The target, a TumE family protein from a gammaproteobacterial toxin-antitoxin system: MNPDQGMENLLEMNGWIIQQERGYWVRLEAWRVEPSEHIPHGIRYNLTLHDHHNQRLMGFDNAHVPKAGRKRGYKGRIVEYDHQHTDMNCKGEPYCFESPAQLIEDFWTAVDDCLKKHGVIG

The starting binder, a 122-residue nanobody: QVQLQESGGGSVQPGGSLTLSCAASGYTSSDIIIGWFRQAPGKENEGVAAIRLSDGLITYADSVKGRFTISRDNAKDTVYLRMNSLKPEDTAIYYCASFTYSSIRRLDDIYWGQGTQVTVSS

The site spans helices and strands of the target. The helices supply Asn9, Leu10, Glu12, Met13, Pro100, Ile104, Trp108 and Asp112, while the strands supply Trp16 through Gln20, Arg27 and Trp31. The nanobody meets this surface with its framework and its binding loops (CDRs). Numbering runs sequentially along each chain and follows no antibody scheme. All structures and outcomes here are computed, and none has been confirmed by experiment.

Can I order Ile110→Gly without a predicted loss of binding? In the starting binder, this CDR3 isoleucine rests against target Met13.

Result: Yes, predicted binding improves greatly, and this mutant becomes the running best. Gly110 makes no stable contact, but binder Asp62 gains a salt bridge to target Arg27, binder Asp109 a hydrogen bond to target Asn9, and binder Thr59 a contact with target Gln19. Binder Leu107 leaves target Met1. Removing the branched side chain may let the nanobody settle more closely.

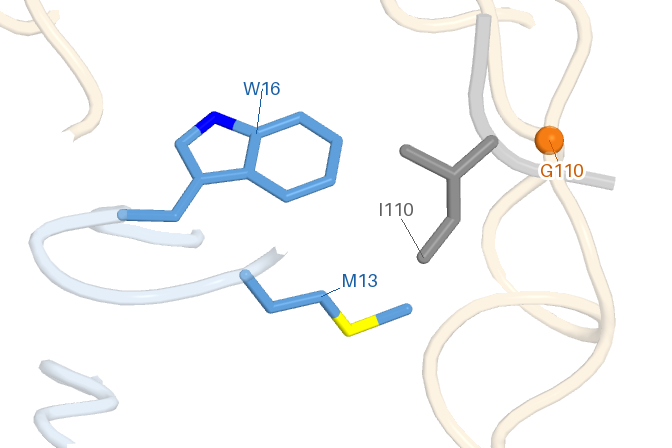
Ile110→Gly is shown with the old side chain in gray, the new residue in orange, and target Met13 and Trp16 in blue. In every panel, a dashed line is a polar contact in that particular model; some don't hold up in repeat predictions, and the text doesn't count them.

If you try Tyr101→Phe, what outcome do you anticipate? This CDR3 tyrosine lies against target Ile18 and Trp108 and hydrogen-bonds to target Gln20.

Result: A decline in predicted binding, so Tyr101 stays. Phenylalanine only grazes target Ile18. It lacks the hydroxyl for the Gln20 bond, which probably also holds the ring against its hydrophobic neighbors.

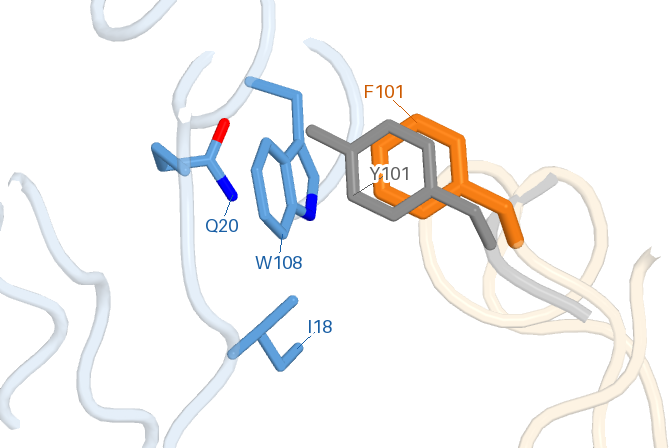
Tyr101→Phe is shown with target Ile18, Gln20 and Trp108.

What does Phe99→Pro do to modelled affinity for the target? The phenylalanine ring, in CDR3, contacts target Met13 and Trp16.

Result: It lowers predicted affinity sharply, and the change is dropped. The mutant cannot be placed reliably on the target. Proline removes the aromatic surface and constrains the backbone, and either could be responsible.

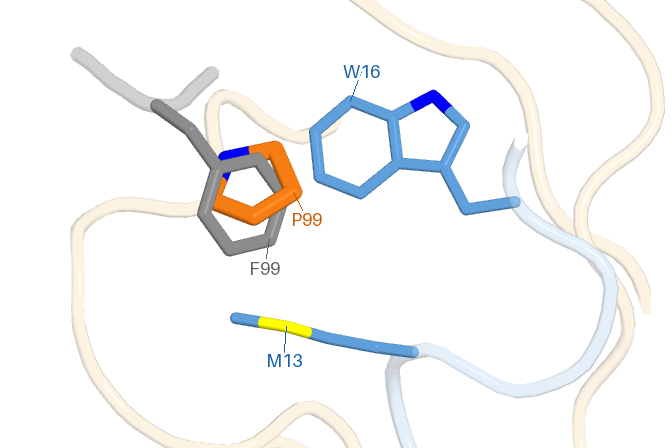
Phe99→Pro is laid onto the earlier design's pose beside target Met13 and Trp16.

Is the Arg105→Gly mutant predicted to bind worse than the running best? This CDR3 arginine lies along target Trp108 and forms a salt bridge with target Asp112.

Result: Yes, it is predicted to bind far worse, so Arg105 stays. No dependable arrangement of the complex emerges. Glycine offers neither a positive charge nor a long side chain to cover the tryptophan, so the loop likely loses an anchor.

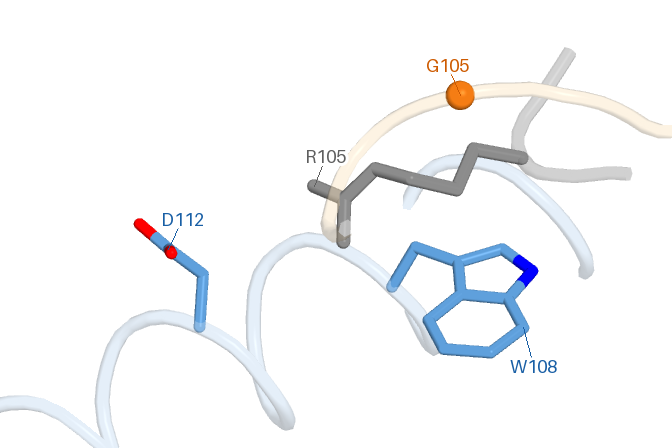
Arg105→Gly appears with target Trp108 and Asp112.

Can I make Asp109→Ser without weakening predicted binding? In the running best, this CDR3 aspartate hydrogen-bonds to target Asn9.

Result: Yes, binding is expected to improve, and Ser109 joins Gly110 in the running best. Serine only brushes target Asn9 and Glu12, so added contact does not explain the gain. One possibility is that it relieves repulsion between the aspartate and the negatively charged Glu12.

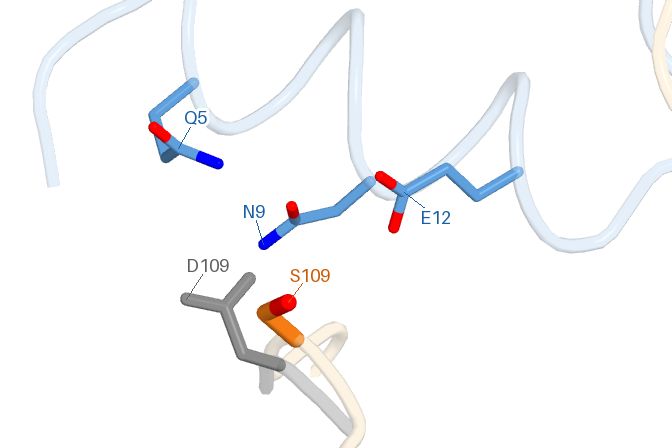
Asp109→Ser is shown near target Gln5, Asn9 and Glu12.

What would you expect from Thr59→Trp? This CDR2 threonine touches target Ile17 and Gln19 and hydrogen-bonds to the backbone of Ile17.

Result: A steep decline in computed binding, and Thr59 is kept. Tryptophan retains only the packing against target Ile17. Binder Tyr101 gains a hydrogen bond to the backbone of target Gln19, but binder Glu44 and Gly47 lose theirs to target Arg32 and Asn14, and binder Phe99 leaves target Met13. The large ring probably fits poorly against the strand and shifts the nanobody.

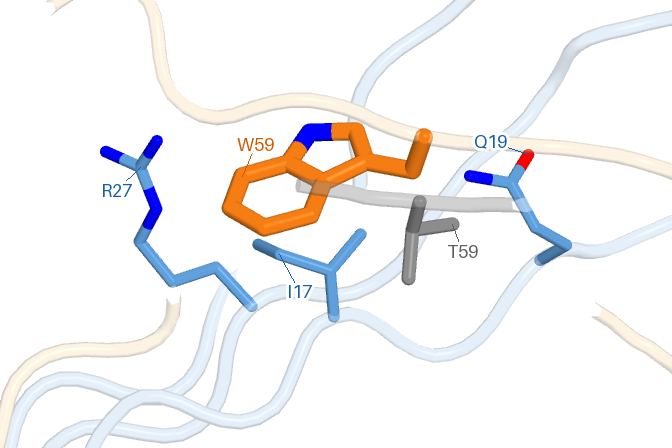
Thr59→Trp is drawn with target Ile17, Gln19 and Arg27.

How does Ala50→Ser affect computed affinity? This CDR2 alanine makes only glancing contact with target Trp16.

Result: It leaves predicted affinity about the same, and the running best keeps alanine. Serine sits more fully against Trp16, but the cost of placing a hydroxyl beside a largely nonpolar ring may offset that contact.

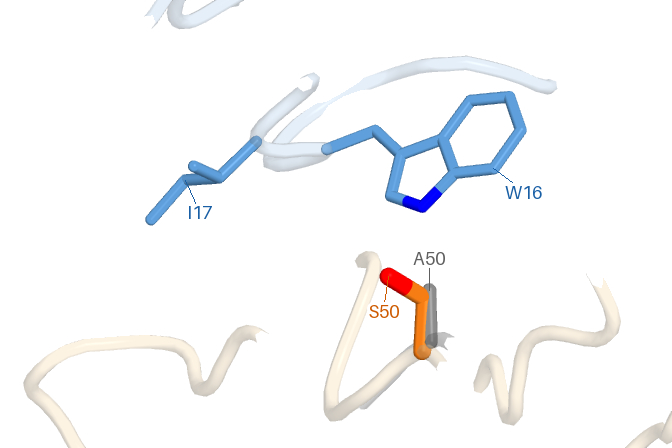
Ala50→Ser appears beside target Trp16 and Ile17.

Is the Leu107→Ile mutant expected to bind worse than the running best? This CDR3 leucine nestles among target Gly6, Asn9, Leu10, Met13, Pro100 and Ile104, and its backbone hydrogen-bonds to Asn9.

Result: Yes, far worse in the prediction, so leucine stays. Isoleucine keeps the backbone bond but trades target Gly6 and Met13 for Met1 and Ala101. Binder Glu44 loses its bond to target Arg32, and binder Tyr101 comes off target Trp108. The two side chains are the same size, so shape is the likely cause: branching next to the backbone may seat the loop differently between the helices.

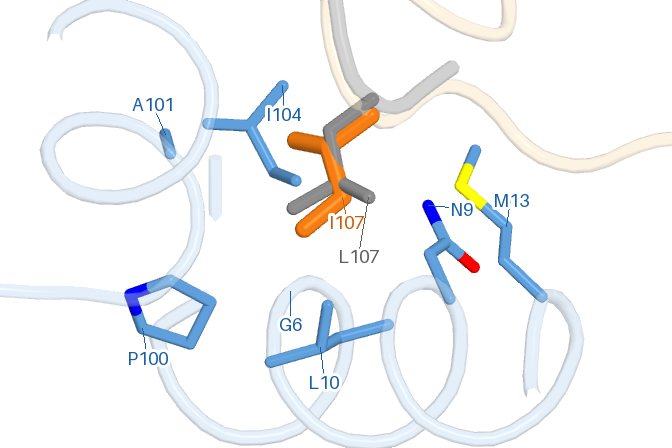
Leu107→Ile is shown among target Gly6, Asn9, Leu10, Met13, Pro100, Ala101 and Ile104.

Can I order Arg105→Trp and count on predicted binding to hold? The arginine covers target Trp108 and pairs with target Asp112.

Result: No, predicted binding drops heavily, and the change is set aside. The mutant has no trustworthy placement from which to read contacts. As with glycine, the salt bridge is impossible, and a large aromatic surface apparently cannot replace a flexible, charged side chain.

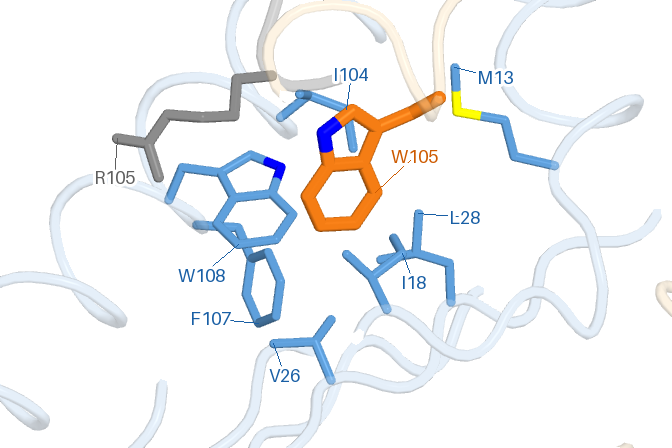
Arg105→Trp is laid onto the earlier design's pose near target Met13, Ile18, Val26, Leu28, Ile104, Phe107 and Trp108.

If you try Ser109→Leu, what do you anticipate for binding? The serine lightly touches target Asn9 and Glu12.

Result: A large predicted decline, so Ser109 remains. Leucine merely skims target Gln5, Asn9 and Glu12. These neighbors are all polar, so a bulky hydrophobic group probably hinders their hydration while finding nowhere to bury itself.

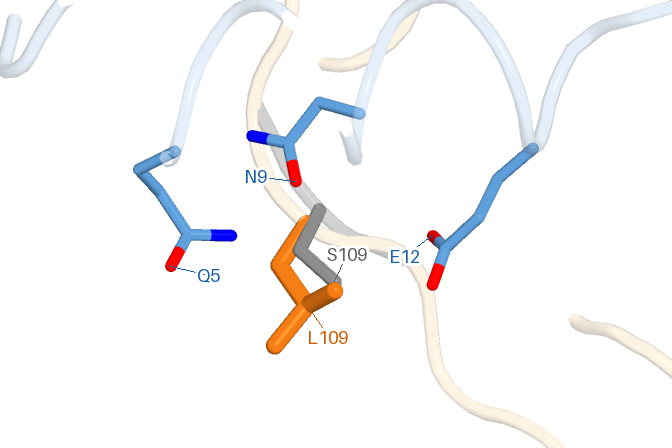
Ser109→Leu is drawn with target Gln5, Asn9 and Glu12.

What does Leu107→Tyr do to predicted affinity? The leucine sits between the target helix carrying Gly6, Asn9, Leu10 and Met13 and the one carrying Pro100 and Ile104, with its backbone bonded to Asn9.

Result: It greatly lowers modelled affinity, and the running best is unchanged. Tyrosine hydrogen-bonds to the backbone of target Gly6 and Leu10 and reaches Ala101, but loses the Asn9 bond and the Met13 contact. Binder Glu44, Tyr101 and Ile104 also let go of target Arg32, Trp108 and Trp16, respectively. Like isoleucine, tyrosine seems to fit this pocket only at the expense of contacts elsewhere.

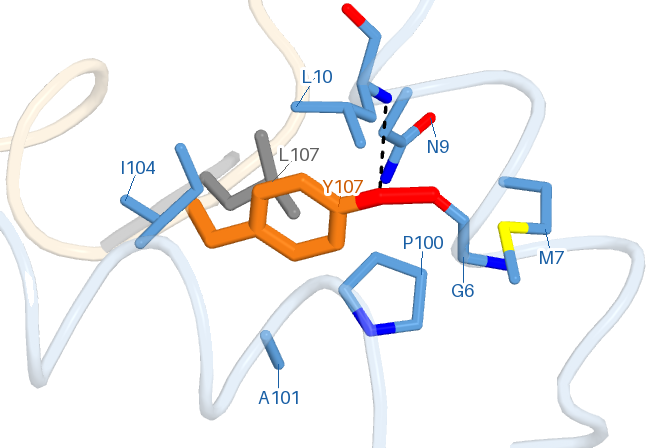
Leu107→Tyr appears among target Gly6, Met7, Asn9, Leu10, Pro100, Ala101 and Ile104.

Is Ile104→Leu in the binder expected to give weaker binding than the running best? This CDR3 isoleucine currently rests on target Trp16 and Ile18.

Result: Yes, predicted binding is weaker, and isoleucine is retained. Leucine keeps both contacts and adds target Met13, while binder Glu44 loses its bond to the backbone of target Arg32. The local contacts do not explain the decline, though the distant loss could reflect a small shift of the nanobody.

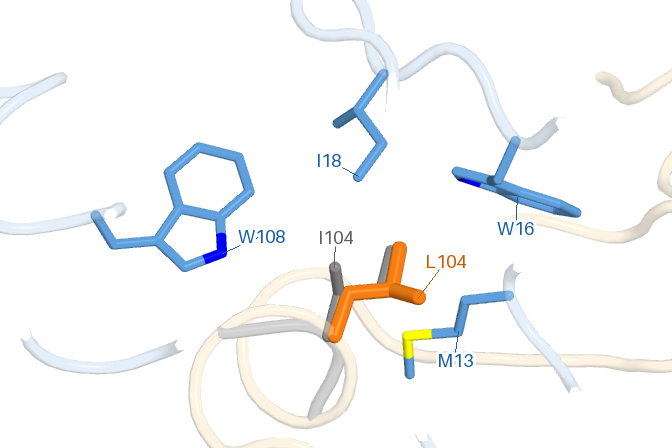
Binder Ile104→Leu is shown with target Met13, Trp16, Ile18 and Trp108.

Can I order Phe99→Tyr without a loss of computed binding? The phenylalanine lies against target Met13 and Trp16.

Result: Yes, binding is predicted to improve, and Tyr99 enters the running best. Tyrosine keeps both contacts and also touches and hydrogen-bonds to target Glu12. Binder Ser109 gains a bond to Glu12 too, although binder Thr59 loses its bond to target Ile17 and binder Leu107 leaves target Met13. The likely benefit is a hydroxyl that reaches the carboxylate while the ring goes on covering the hydrophobic patch.

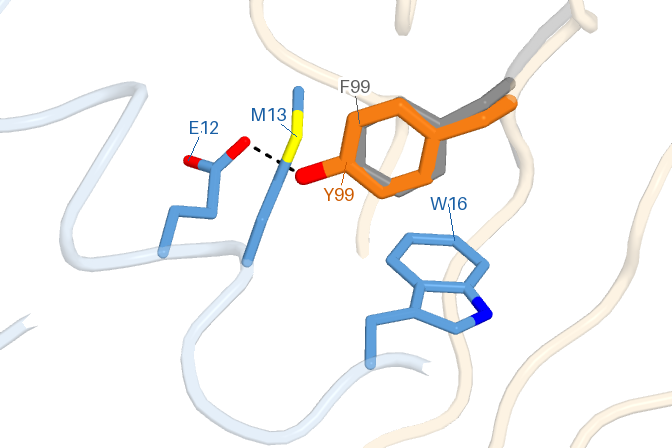
Phe99→Tyr is drawn with target Glu12, Met13 and Trp16.

What outcome would you anticipate for Tyr99→Asn? The tyrosine contacts target Glu12, Met13 and Trp16, with a hydrogen bond to Glu12.

Result: A severe decline in predicted binding, so Tyr99 stays. The mutant's position on the target is uncertain. Asparagine can donate hydrogen bonds, but it is short and has no ring. Together with the proline mutant, this suggests that position 99 depends on aromatic packing.

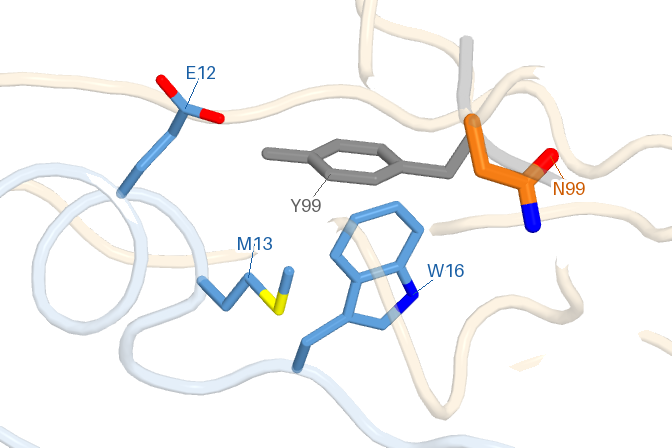
Tyr99→Asn is laid onto the earlier design's pose beside target Glu12, Met13 and Trp16.

With Tyr99 now in place, what does Arg105→Trp do to modelled affinity? The arginine still lies on target Trp108 and forms its salt bridge with target Asp112.

Result: It again lowers predicted affinity sharply, and arginine is kept. Once more no reliable complex emerges. The added bonds around target Glu12 apparently cannot make up for losing the arginine.

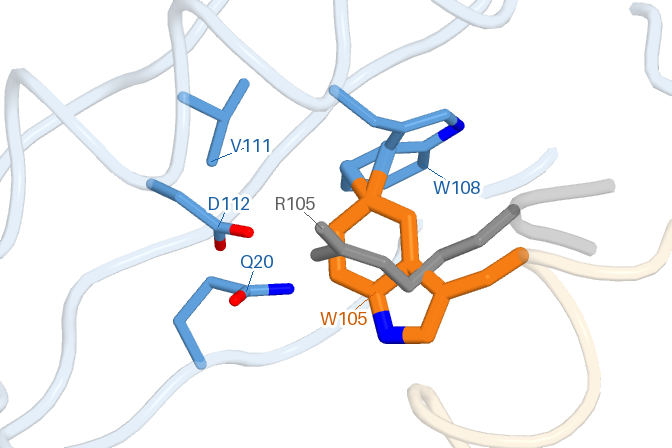
Arg105→Trp is shown with target Gln20, Trp108, Val111 and Asp112.

Is the Ile33→Ala mutant predicted to bind worse than the running best? This CDR1 isoleucine leans on target Trp16.

Result: Yes, computed binding is far worse, so Ile33 remains. Alanine makes no lasting contact with the target. Binder Leu107 regains target Met13, but binder Glu44 loses its bond to target Arg32. A methyl group is probably too short to help enclose the target's Trp16 ring.

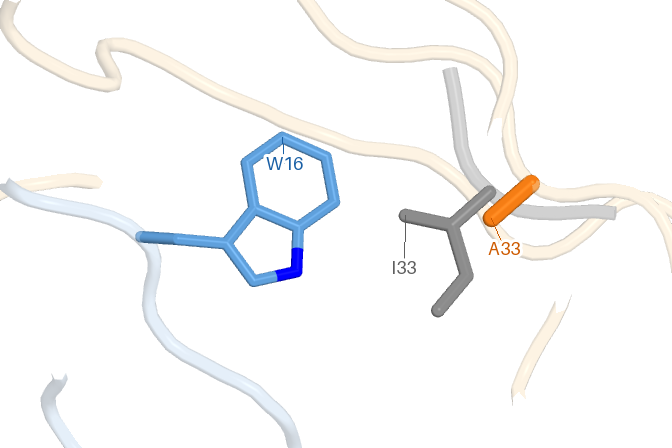
Ile33→Ala appears beside target Trp16.

Can I add Ile104→Leu to the Tyr99 binder without losing modelled binding? Here the binder's isoleucine touches target Met13 and Ile18.

Result: No, predicted binding drops, and the change is not carried forward. Leucine touches the same two residues, and binder Leu107 regains target Met13, so the contacts offer no explanation. The decline in both backgrounds suggests a preference for isoleucine's shape.

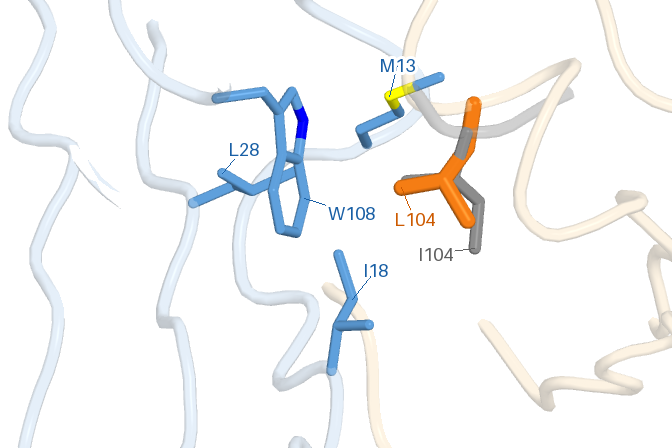
Binder Ile104→Leu is drawn with target Met13, Ile18, Leu28 and Trp108.

The best design overall carries Phe99→Tyr, Asp109→Ser and Ile110→Gly. It has a confidently modelled interface and is predicted to bind far better than the starting nanobody.

Its sequence: QVQLQESGGGSVQPGGSLTLSCAASGYTSSDIIIGWFRQAPGKENEGVAAIRLSDGLITYADSVKGRFTISRDNAKDTVYLRMNSLKPEDTAIYYCASYTYSSIRRLDSGYWGQGTQVTVSS

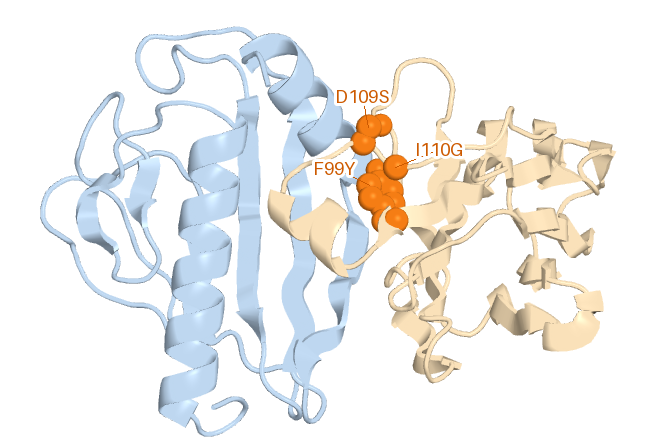
The whole final complex is shown with the target in pale blue, the binder in pale orange, and the side chains that differ from the start as orange spheres.

Against this target, the predictions favor a binder that covers the hydrophobic patch of Met13, Trp16 and Ile18 and supplies polar partners around it. Binder Ile33, Phe37, Ala50 and Tyr99 surround target Trp16, while binder Asn45, Tyr99, Ser109, Gly110 and Trp112 hydrogen-bond with target Glu12. The framework adds further links, from binder Glu44, Gly47 and Asp62 to target Arg32, Asn14 and Arg27, though no mutant tests these directly.

In CDR3, the favored side chains are an aromatic ring at 99, preferably tyrosine, another tyrosine at 101 to reach target Gln20, and isoleucine at 104. Position 105 does best with arginine against target Trp108 and Asp112, and 107 with leucine between the target's helices. A small, uncharged polar residue suits 109, and glycine suits 110.

The predictions argue against removing the ring at binder position 99, the hydroxyl at 101 or the arginine at 105, against shortening 33, and against large side chains at 59 or 109 or tyrosine at 107. Even exchanging leucine and isoleucine at 104 or 107 costs predicted binding, so the favored hydrophobic side chains match this surface in shape as well as size.